# Reading a minibinder's interface with a DUF1579 protein

We begin with a 64-residue minibinder, built around two helices, that has no settled position on its target, a DUF1579 domain-containing protein from Chloroflexota.

Here is the target: MSHQDSSPHHFLAQLSGNWTGNSKLWLEPDKLADDAPIAGTIQIVLDGRFALFLYQSSIQGEAQHGMFTFGFNTTSNQYEASWVDSFHNNTAIMFCIGDEKENGFQVLGSYPDPTGGPDWNWRTEVELIDANYLTITAYNITPEGEEAKAIEMTLTKVKK

And here is the starting design: GRRLDLPKSFIELAREGLEERLAARGLTIDDLTKEERRADLRAVYSDMSDAVNEAKAEAEEAAR

The predicted pose of the binder on its target:
Amino acid sequence: MSHQDSSPHHFLAQLSGNWTGNSKLWLEPDKLADDAPIAGTIQIVLDGRFALFLYQSSIQGEAQHGMFTFGFNTTSNQYEASWVDSFHNNTAIMFCIGDEKENGFQVLGSYPDPTGGPDWNWRTEVELIDANYLTITAYNITPEGEEAKAIEMTLTKVKK
Amino acid sequence: GRRLDLPKSFIELAREGLEERLAARGLTIDDLTKEERRADLRAVYSDMSDAVNEAKAEAEEAAR
């Protein structure tokens, strides 16, 4: 299924379903820190305006919960996302904006530098490889523009 | 209201780890150049990565 054949909101609707798989975590370039099962549900809400992805996994053997809200802003003609996660963001909300890409979309957000310097960037790529295979991949980007994969969720649709 | 008893975020853990490393040497973040901060931060991330792997292994063993 190609997102190029339909409106952005039609594409978001195609993400709907129950999803399970694995979430890989890198805290530094090219060194895997964790690989854990992940499960979640994507629900279309507000009359087709948003896709709400609630997921659960684990980090350090402890529960991790998170949520994305995915949308397409028809005023700006851009994809938008909000992201909350009990480990990564704790109580912060990351707001992300971006554009269509092959098989989906990518959005860019930011977070404060732990040392008090300029903000770091965080790119999230959402790709529906086919009707039953979804990846959500995030890249950590230094203020200088150096990037490395930080999260890779590989998800398979679960039948009802 | 009451305060929620929440664990620390990745960013909070990273900053604390960096501050601990520096305090052991009598330093603060302000004493470091940008390059030195990044190098110490990478070491903190490496320690956090090792800790995550160790905690996961313990949880998996306990669940058996």
């Amino acid at each position: 299924m190609s997102h190029q054949d339909s409106s952005p909101h039609h594409f978001l609707a195609q993400l709907s379903g129950n999803w399970t798989g694995n979430s890989k975590l890198w805290l530094e370039p090219d060194k895997l820190a964790d690989d854990a099962p992940i499960a979640g549900t994507i629900q279309i809400v507000l009359d087709g305006r948003f896709a709400l992805f609630l997921y659960q996994s684990s980090i350090q053997g402890e529960a991790q919960h998170g949520m994305f809200t995915f949308g397409f802003n028809t005023t700006s003609n851009q994809y938008e996302a909000s992201w909350v996660d009990s480990f990564h963001n704790n109580t912060a909300i990351m707001f992300c904006i971006g554009d269509e890409k092959e098989n989906g979309f990518q959005v860019l957000g930011s977070y404060p530098d732990p040392t008090g310097g300029p903000d770091w960037n965080w790119r999230t790529e959402v790709e529906l490889i086919d009707a039953n295979y979804l990846t959500i991949t995030a890249y950590n980007i230094t203020p200088e523009g150096e990037e490395a994969k930080a999260i890779e969720m590989t998800l398979t649709k679960v039948k009802k | 209201g009451r305060r929620l008893d929440l664990p620390k975020s990745f960013i909070e853990l990273a900053r604390e780890g960096l501050e601990e490393r520096l305090a052991a040497r009598g330093l603060t973040i302000d004493d470091l150049t940008k390059e030195e901060r990044r190098a110490d931060l990478r070491a903190v991330y490496s320690d956090m990565s090792d800790a995550v792997n160790e905690a996961k292994a313990e949880a998996e063993e306990a669940a058996r």

Every structure and outcome we discuss is a prediction, untested by experiment. Each candidate makes one substitution in the running best, and only improvements carry forward.

## S9→M

First, a loop serine in the binder becomes a longer, hydrophobic methionine. Think of S9→M as neutral for predicted binding. Neither version docks reliably, so we have no contacts to compare.

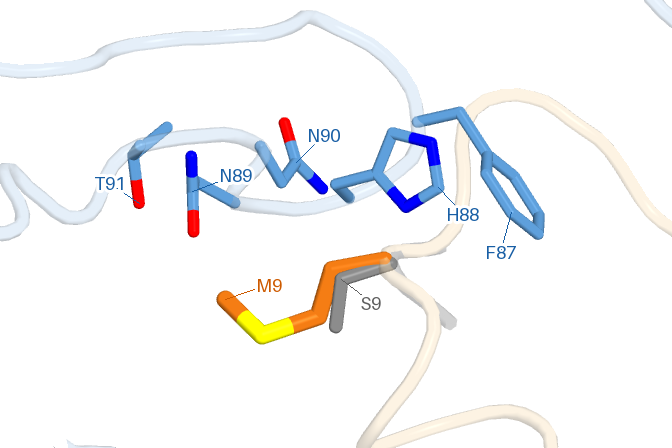
S9→M near target F87, H88, N89, N90 and T91, with the old side chain gray, the new one orange and target residues blue. Dashes in these pictures mark polar contacts in a single prediction; the text counts only contacts that most of the models share.

## D50→E

Now we lengthen an acidic side chain in helix 2. The D50→E variant brings no predicted gain and no loss. The binder's placement remains uncertain.

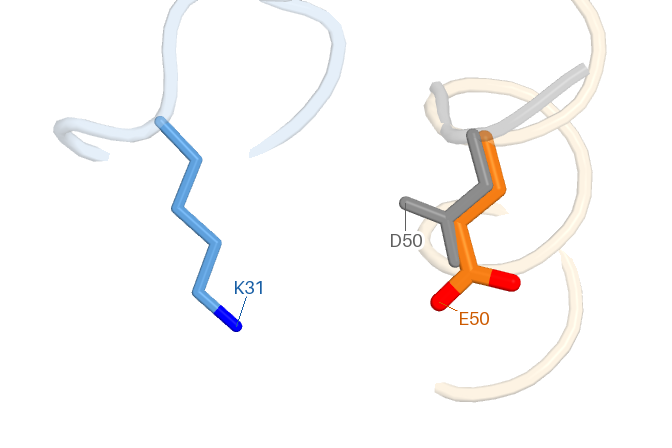
D50→E beside target K31.

## K56→D

Further along helix 2, we turn a positive charge negative. The computed consequence of K56→D is essentially unchanged binding, still without a dependable pose.

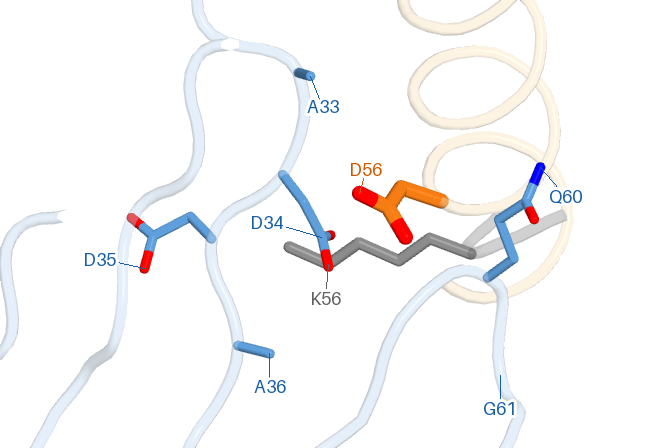
K56→D with target A33 through A36, Q60 and G61.

## N53→F

On the same helix, a small amide becomes an aromatic ring. With N53→F in place, the target is predicted to be engaged about as well as by the running best. Again, no clear interface forms.

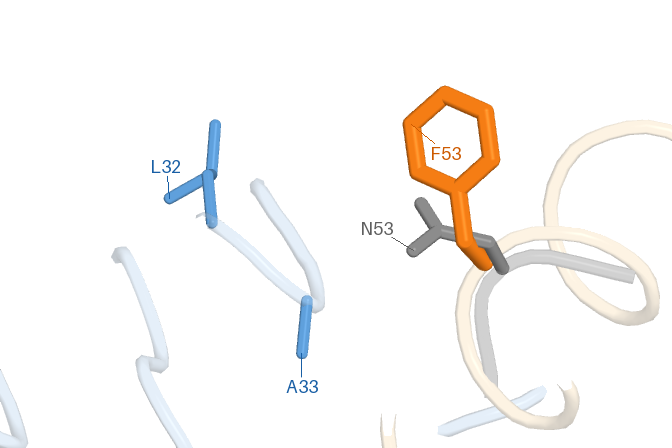
N53→F beside target L32 and A33.

## N53→R

That same asparagine now becomes a long, positively charged arginine. Think of N53→R as a large upgrade to predicted binding, which we carry forward.

The binder now has a defined pose. R53 forms a salt bridge with target E28, hydrogen-bonds to the backbone of target L32, and rests against neighboring K31 and A33. Reach and charge together probably anchor it, despite the positive charge on K31.

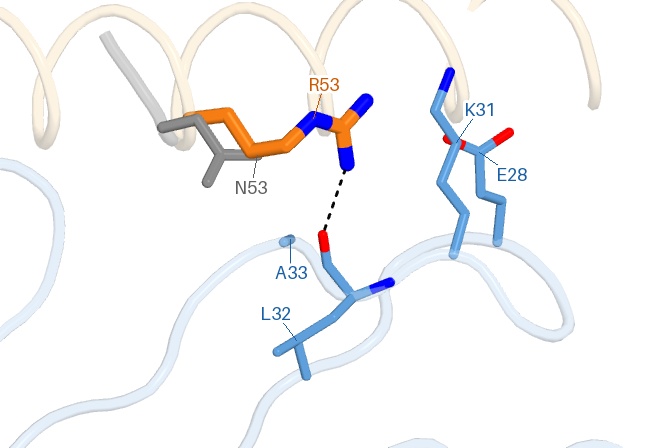
N53→R among target E28, K31, L32 and A33.

## K34→Y

Binder K34, in helix 2, has no consistent target contact at this stage. The K34→Y variant shows no real gain or loss in modelled binding, so lysine stays. Tyrosine touches target P118 and hydrogen-bonds to target E144, while binder R37 gains a hydrogen bond to the backbone of target T115. Notice that added contacts need not improve a design.

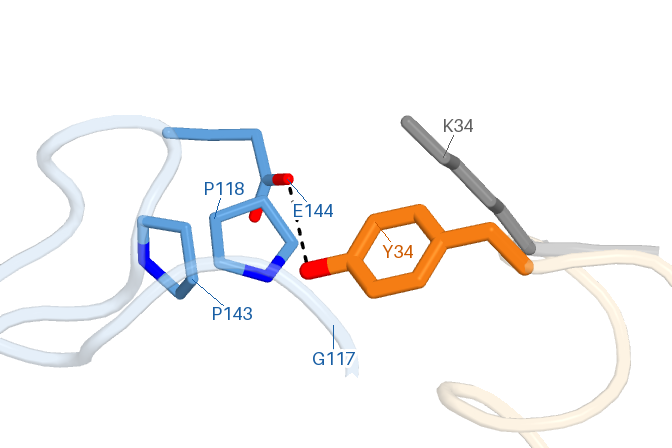
K34→Y near target G117, P118, P143 and E144.

## R37→Y

Binder R37 lies against target T115, and we exchange it for tyrosine. The consequence of R37→Y is greatly weakened predicted binding. The pose itself becomes uncertain. Perhaps this target loop, which includes the acidic D113, suits a flexible cation better than a rigid ring.

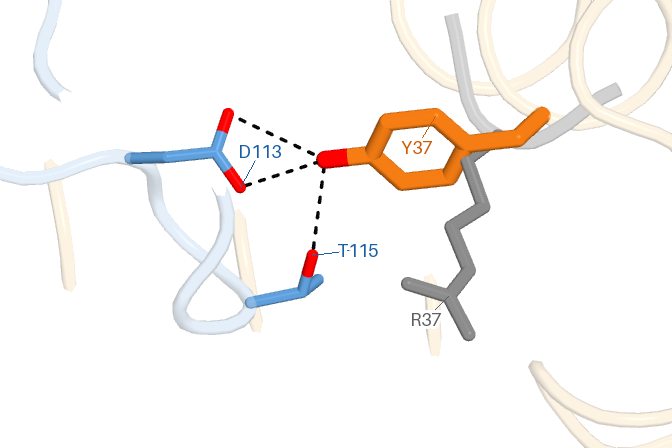
R37→Y beside target D113 and T115.

## R53→Q

Back at binder R53, we replace the partner of target E28 with uncharged glutamine. With R53→Q in place, modelled engagement is worse than with the running best.

Glutamine keeps the backbone hydrogen bond to target L32 and contact with A33, but the salt bridge disappears. Binder S49 also loses its hydrogen bond to target E28, and binder L18 leaves target T115. This suggests that charge matters alongside reach.

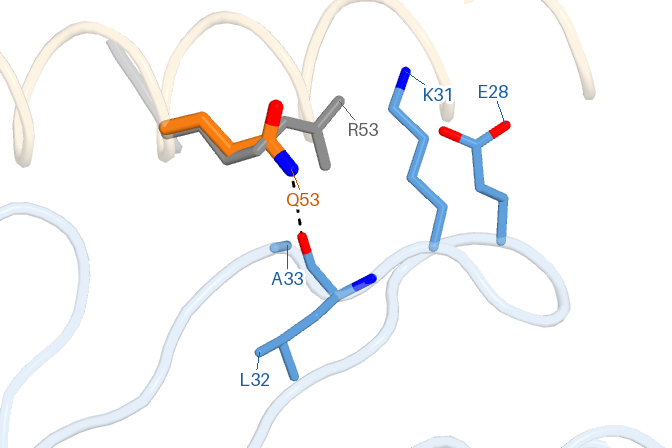
R53→Q among target E28, K31, L32 and A33.

## S49→A

Binder S49, in helix 2, hydrogen-bonds to target E28, and alanine removes its hydroxyl. Think of S49→A as a neutral substitution in the predictions, so serine stays.

Alanine touches target L27. Binder D50 no longer sits near the like-charged target E28, while binder V52 loses contact with target A33. These changes may offset one another.

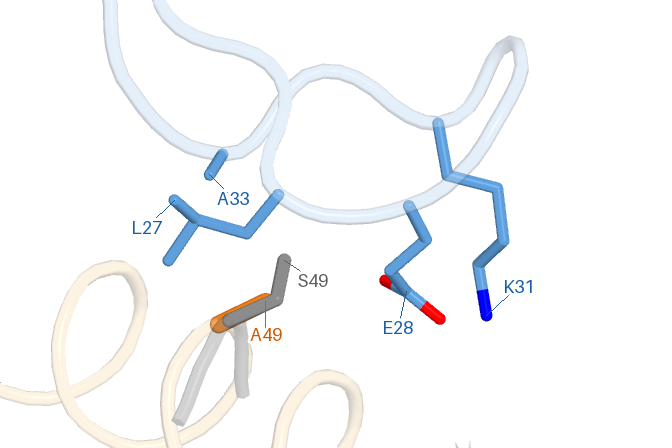
S49→A near target L27, E28, K31 and A33.

## E12→Q

Over in helix 1, binder E12 just grazes target N90, and glutamine removes its charge. The E12→Q variant is one to drop, as it is predicted to bind worse. Glutamine makes the same glancing contact, so the contacts don't explain the loss.

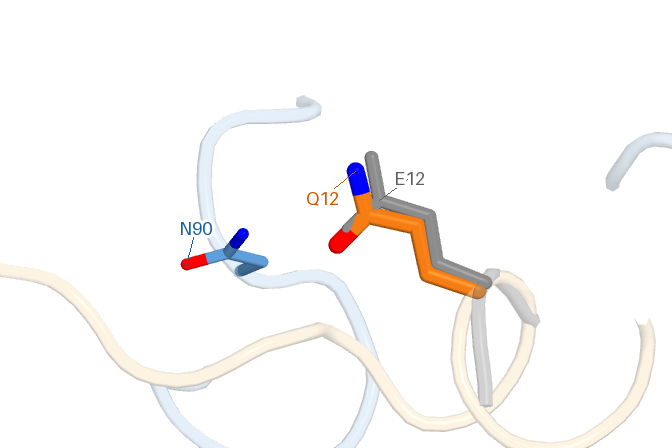
E12→Q beside target N90.

## S49→R

We return to binder S49 and its hydrogen bond to target E28, this time substituting arginine. The expected consequence of S49→R is weakened binding.

Instead of pairing with E28, arginine lies along target K31, L32 and A33, hydrogen-bonding to the backbone of the first two. Binder R53 already uses this stretch. Since alanine is tolerated, crowding by a second large cation is a plausible explanation.

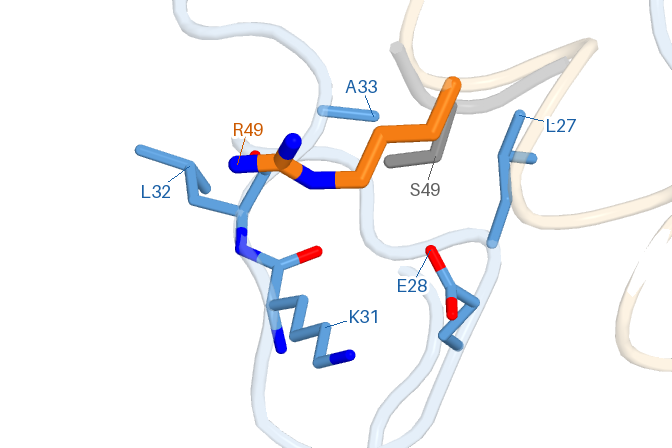
S49→R with target L27, E28, K31, L32 and A33.

## I11→K

Binder I11, in helix 1, nestles against target Y111 and P114, and lysine puts a charge there. With I11→K in place, the target is predicted to be engaged less well than by the running best.

Lysine still meets target Y111 and hydrogen-bonds to the backbone of target H88, but both it and binder A14 lose target P114. Hydrogen bonds gained here and elsewhere apparently fail to repay the lost hydrophobic packing.

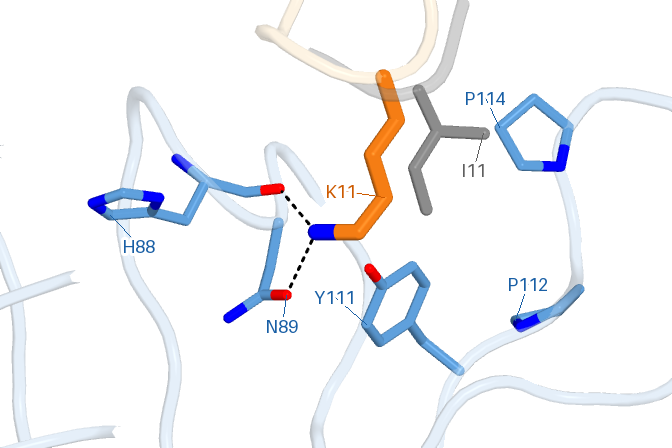
I11→K near target H88, N89, Y111, P112 and P114.

## F10→V

Next door, binder F10 contacts target L27 and F87 and shares a backbone hydrogen bond with F87. We shrink it to valine. The F10→V variant is a keeper, predicted to bind better.

Valine gives up L27 but makes backbone hydrogen bonds with both target F87 and H88. Binder S9 now meets target N89, and binder L41 meets target T115. Removing the ring may let the helix settle closer.

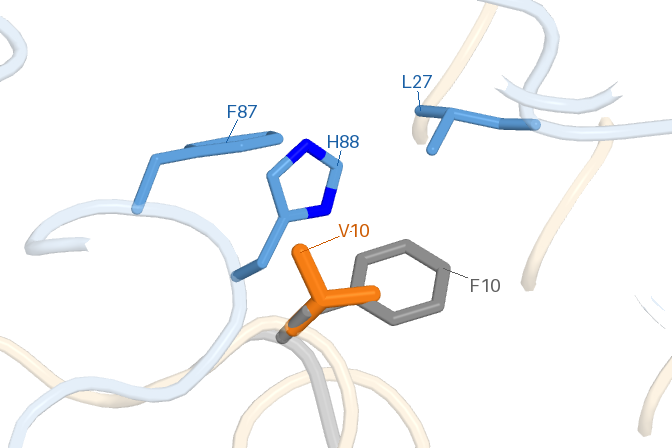
F10→V beside target L27, F87 and H88.

## P7→S

Binder P7 sits in a loop, its backbone hydrogen-bonded to target N90. The modelled consequence of P7→S is strengthened binding, so serine joins the running best.

That hydrogen bond persists, and the gains appear nearby: binder R3 and L4 both form hydrogen bonds with target Q60, although binder V52 loses contact with it. Releasing proline's constraint on the backbone probably lets the loop fit the surface better.

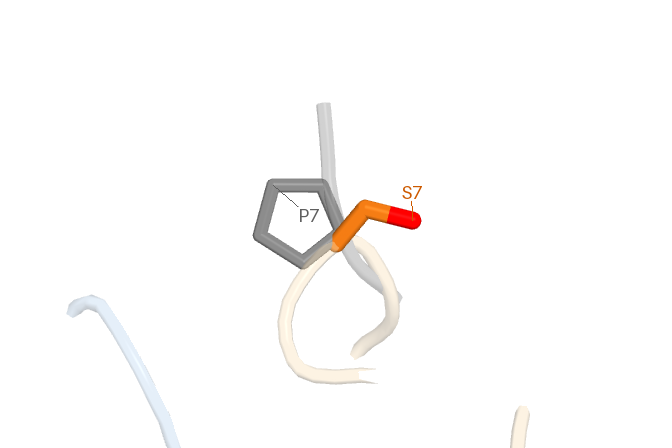
P7→S, with no target residue close enough to be drawn.

## V10→L

Binder V10 now has both packing and backbone hydrogen bonds with target F87 and H88. Think of V10→L as neutral for computed binding, leaving valine in place.

Leucine keeps the packing without those hydrogen bonds, while binder I11 gains target P112 and other contacts shift. Valine's advantage over phenylalanine may therefore owe more to a smaller, aliphatic side chain than to particular bonds.

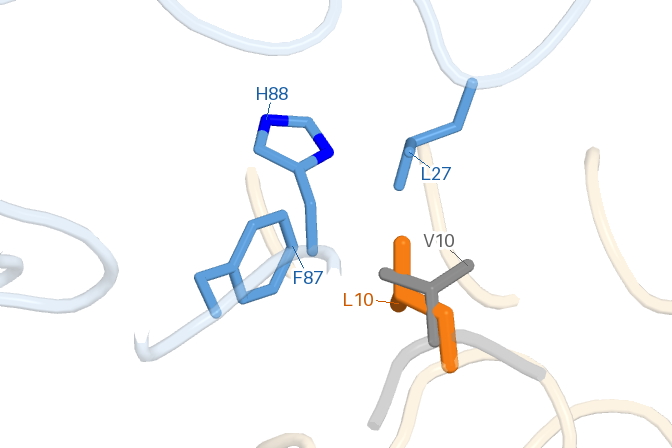
V10→L beside target L27, F87 and H88.

## Y45→N

Binder Y45, in helix 2, only brushes target L27 and P114. We substitute the smaller asparagine. The Y45→N variant is dropped, with far worse predicted binding.

No reliable pose remains, which such light contacts hardly explain. The ring may support the binder's own fold or the shape of its binding face.

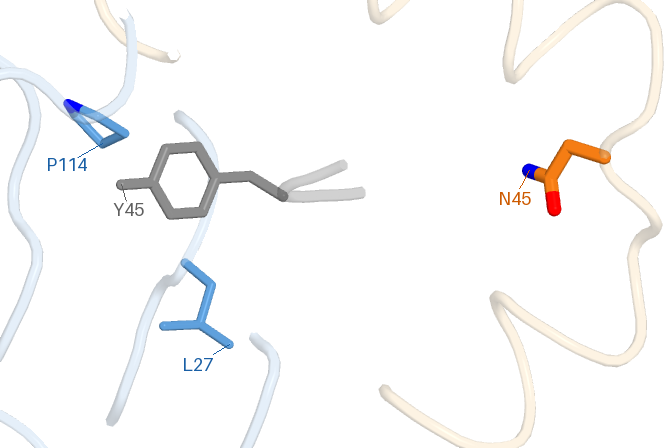
Y45→N laid onto the earlier design's pose, with target L27 and P114.

## V52→T

Binder V52 rests against target D34 and I59, and threonine offers a similar shape with a hydroxyl. The predicted consequence of V52→T is preserved binding, and we retain valine.

Threonine keeps D34 and trades I59 for target Q60. Binder K56 also reaches Q60, while binder R3 loses its hydrogen bond there. This partly polar patch seems to accept either side chain.

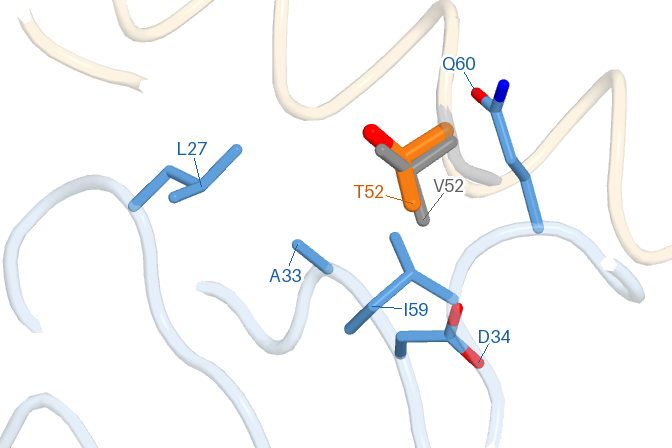
V52→T among target L27, A33, D34, I59 and Q60.

## P7→S, F10→V and N53→R together

The overall best carries these three substitutions. It has a confidently modelled interface and is predicted to bind far better than the start.

Here is its sequence: GRRLDLSKSVIELAREGLEERLAARGLTIDDLTKEERRADLRAVYSDMSDAVREAKAEAEEAAR

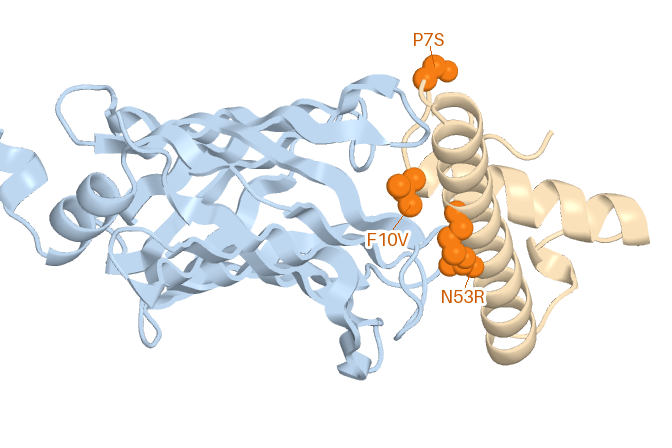
The whole final complex, with the target pale blue, the binder pale orange and the substituted side chains as orange spheres.

So what does this target want? The predictions favor a long, positive side chain at binder position 53, reaching target E28 and the backbone of L32, with a small residue nearby at binder position 49. Around this anchor, binder D50 and K56 form salt bridges with target K31 and D34, respectively.

On helix 1, they favor an aliphatic residue at position 10 against target F87 and H88, and a hydrophobic one at position 11 against target Y111. In the preceding loop, serine is preferred to proline at position 7, with binder R3 and L4 engaging target Q60. Binder A14, R15, L18, R37 and L41 cover target P114 and T115, while binder K34 and R38 pair with target E144, though most of these positions are never varied.

The predictions argue against phenylalanine at binder position 10, lysine at 11, tyrosine at 37, arginine at 49 and loss of the charge at 53. They also favor keeping binder E12 and especially Y45, however little either appears to touch the target.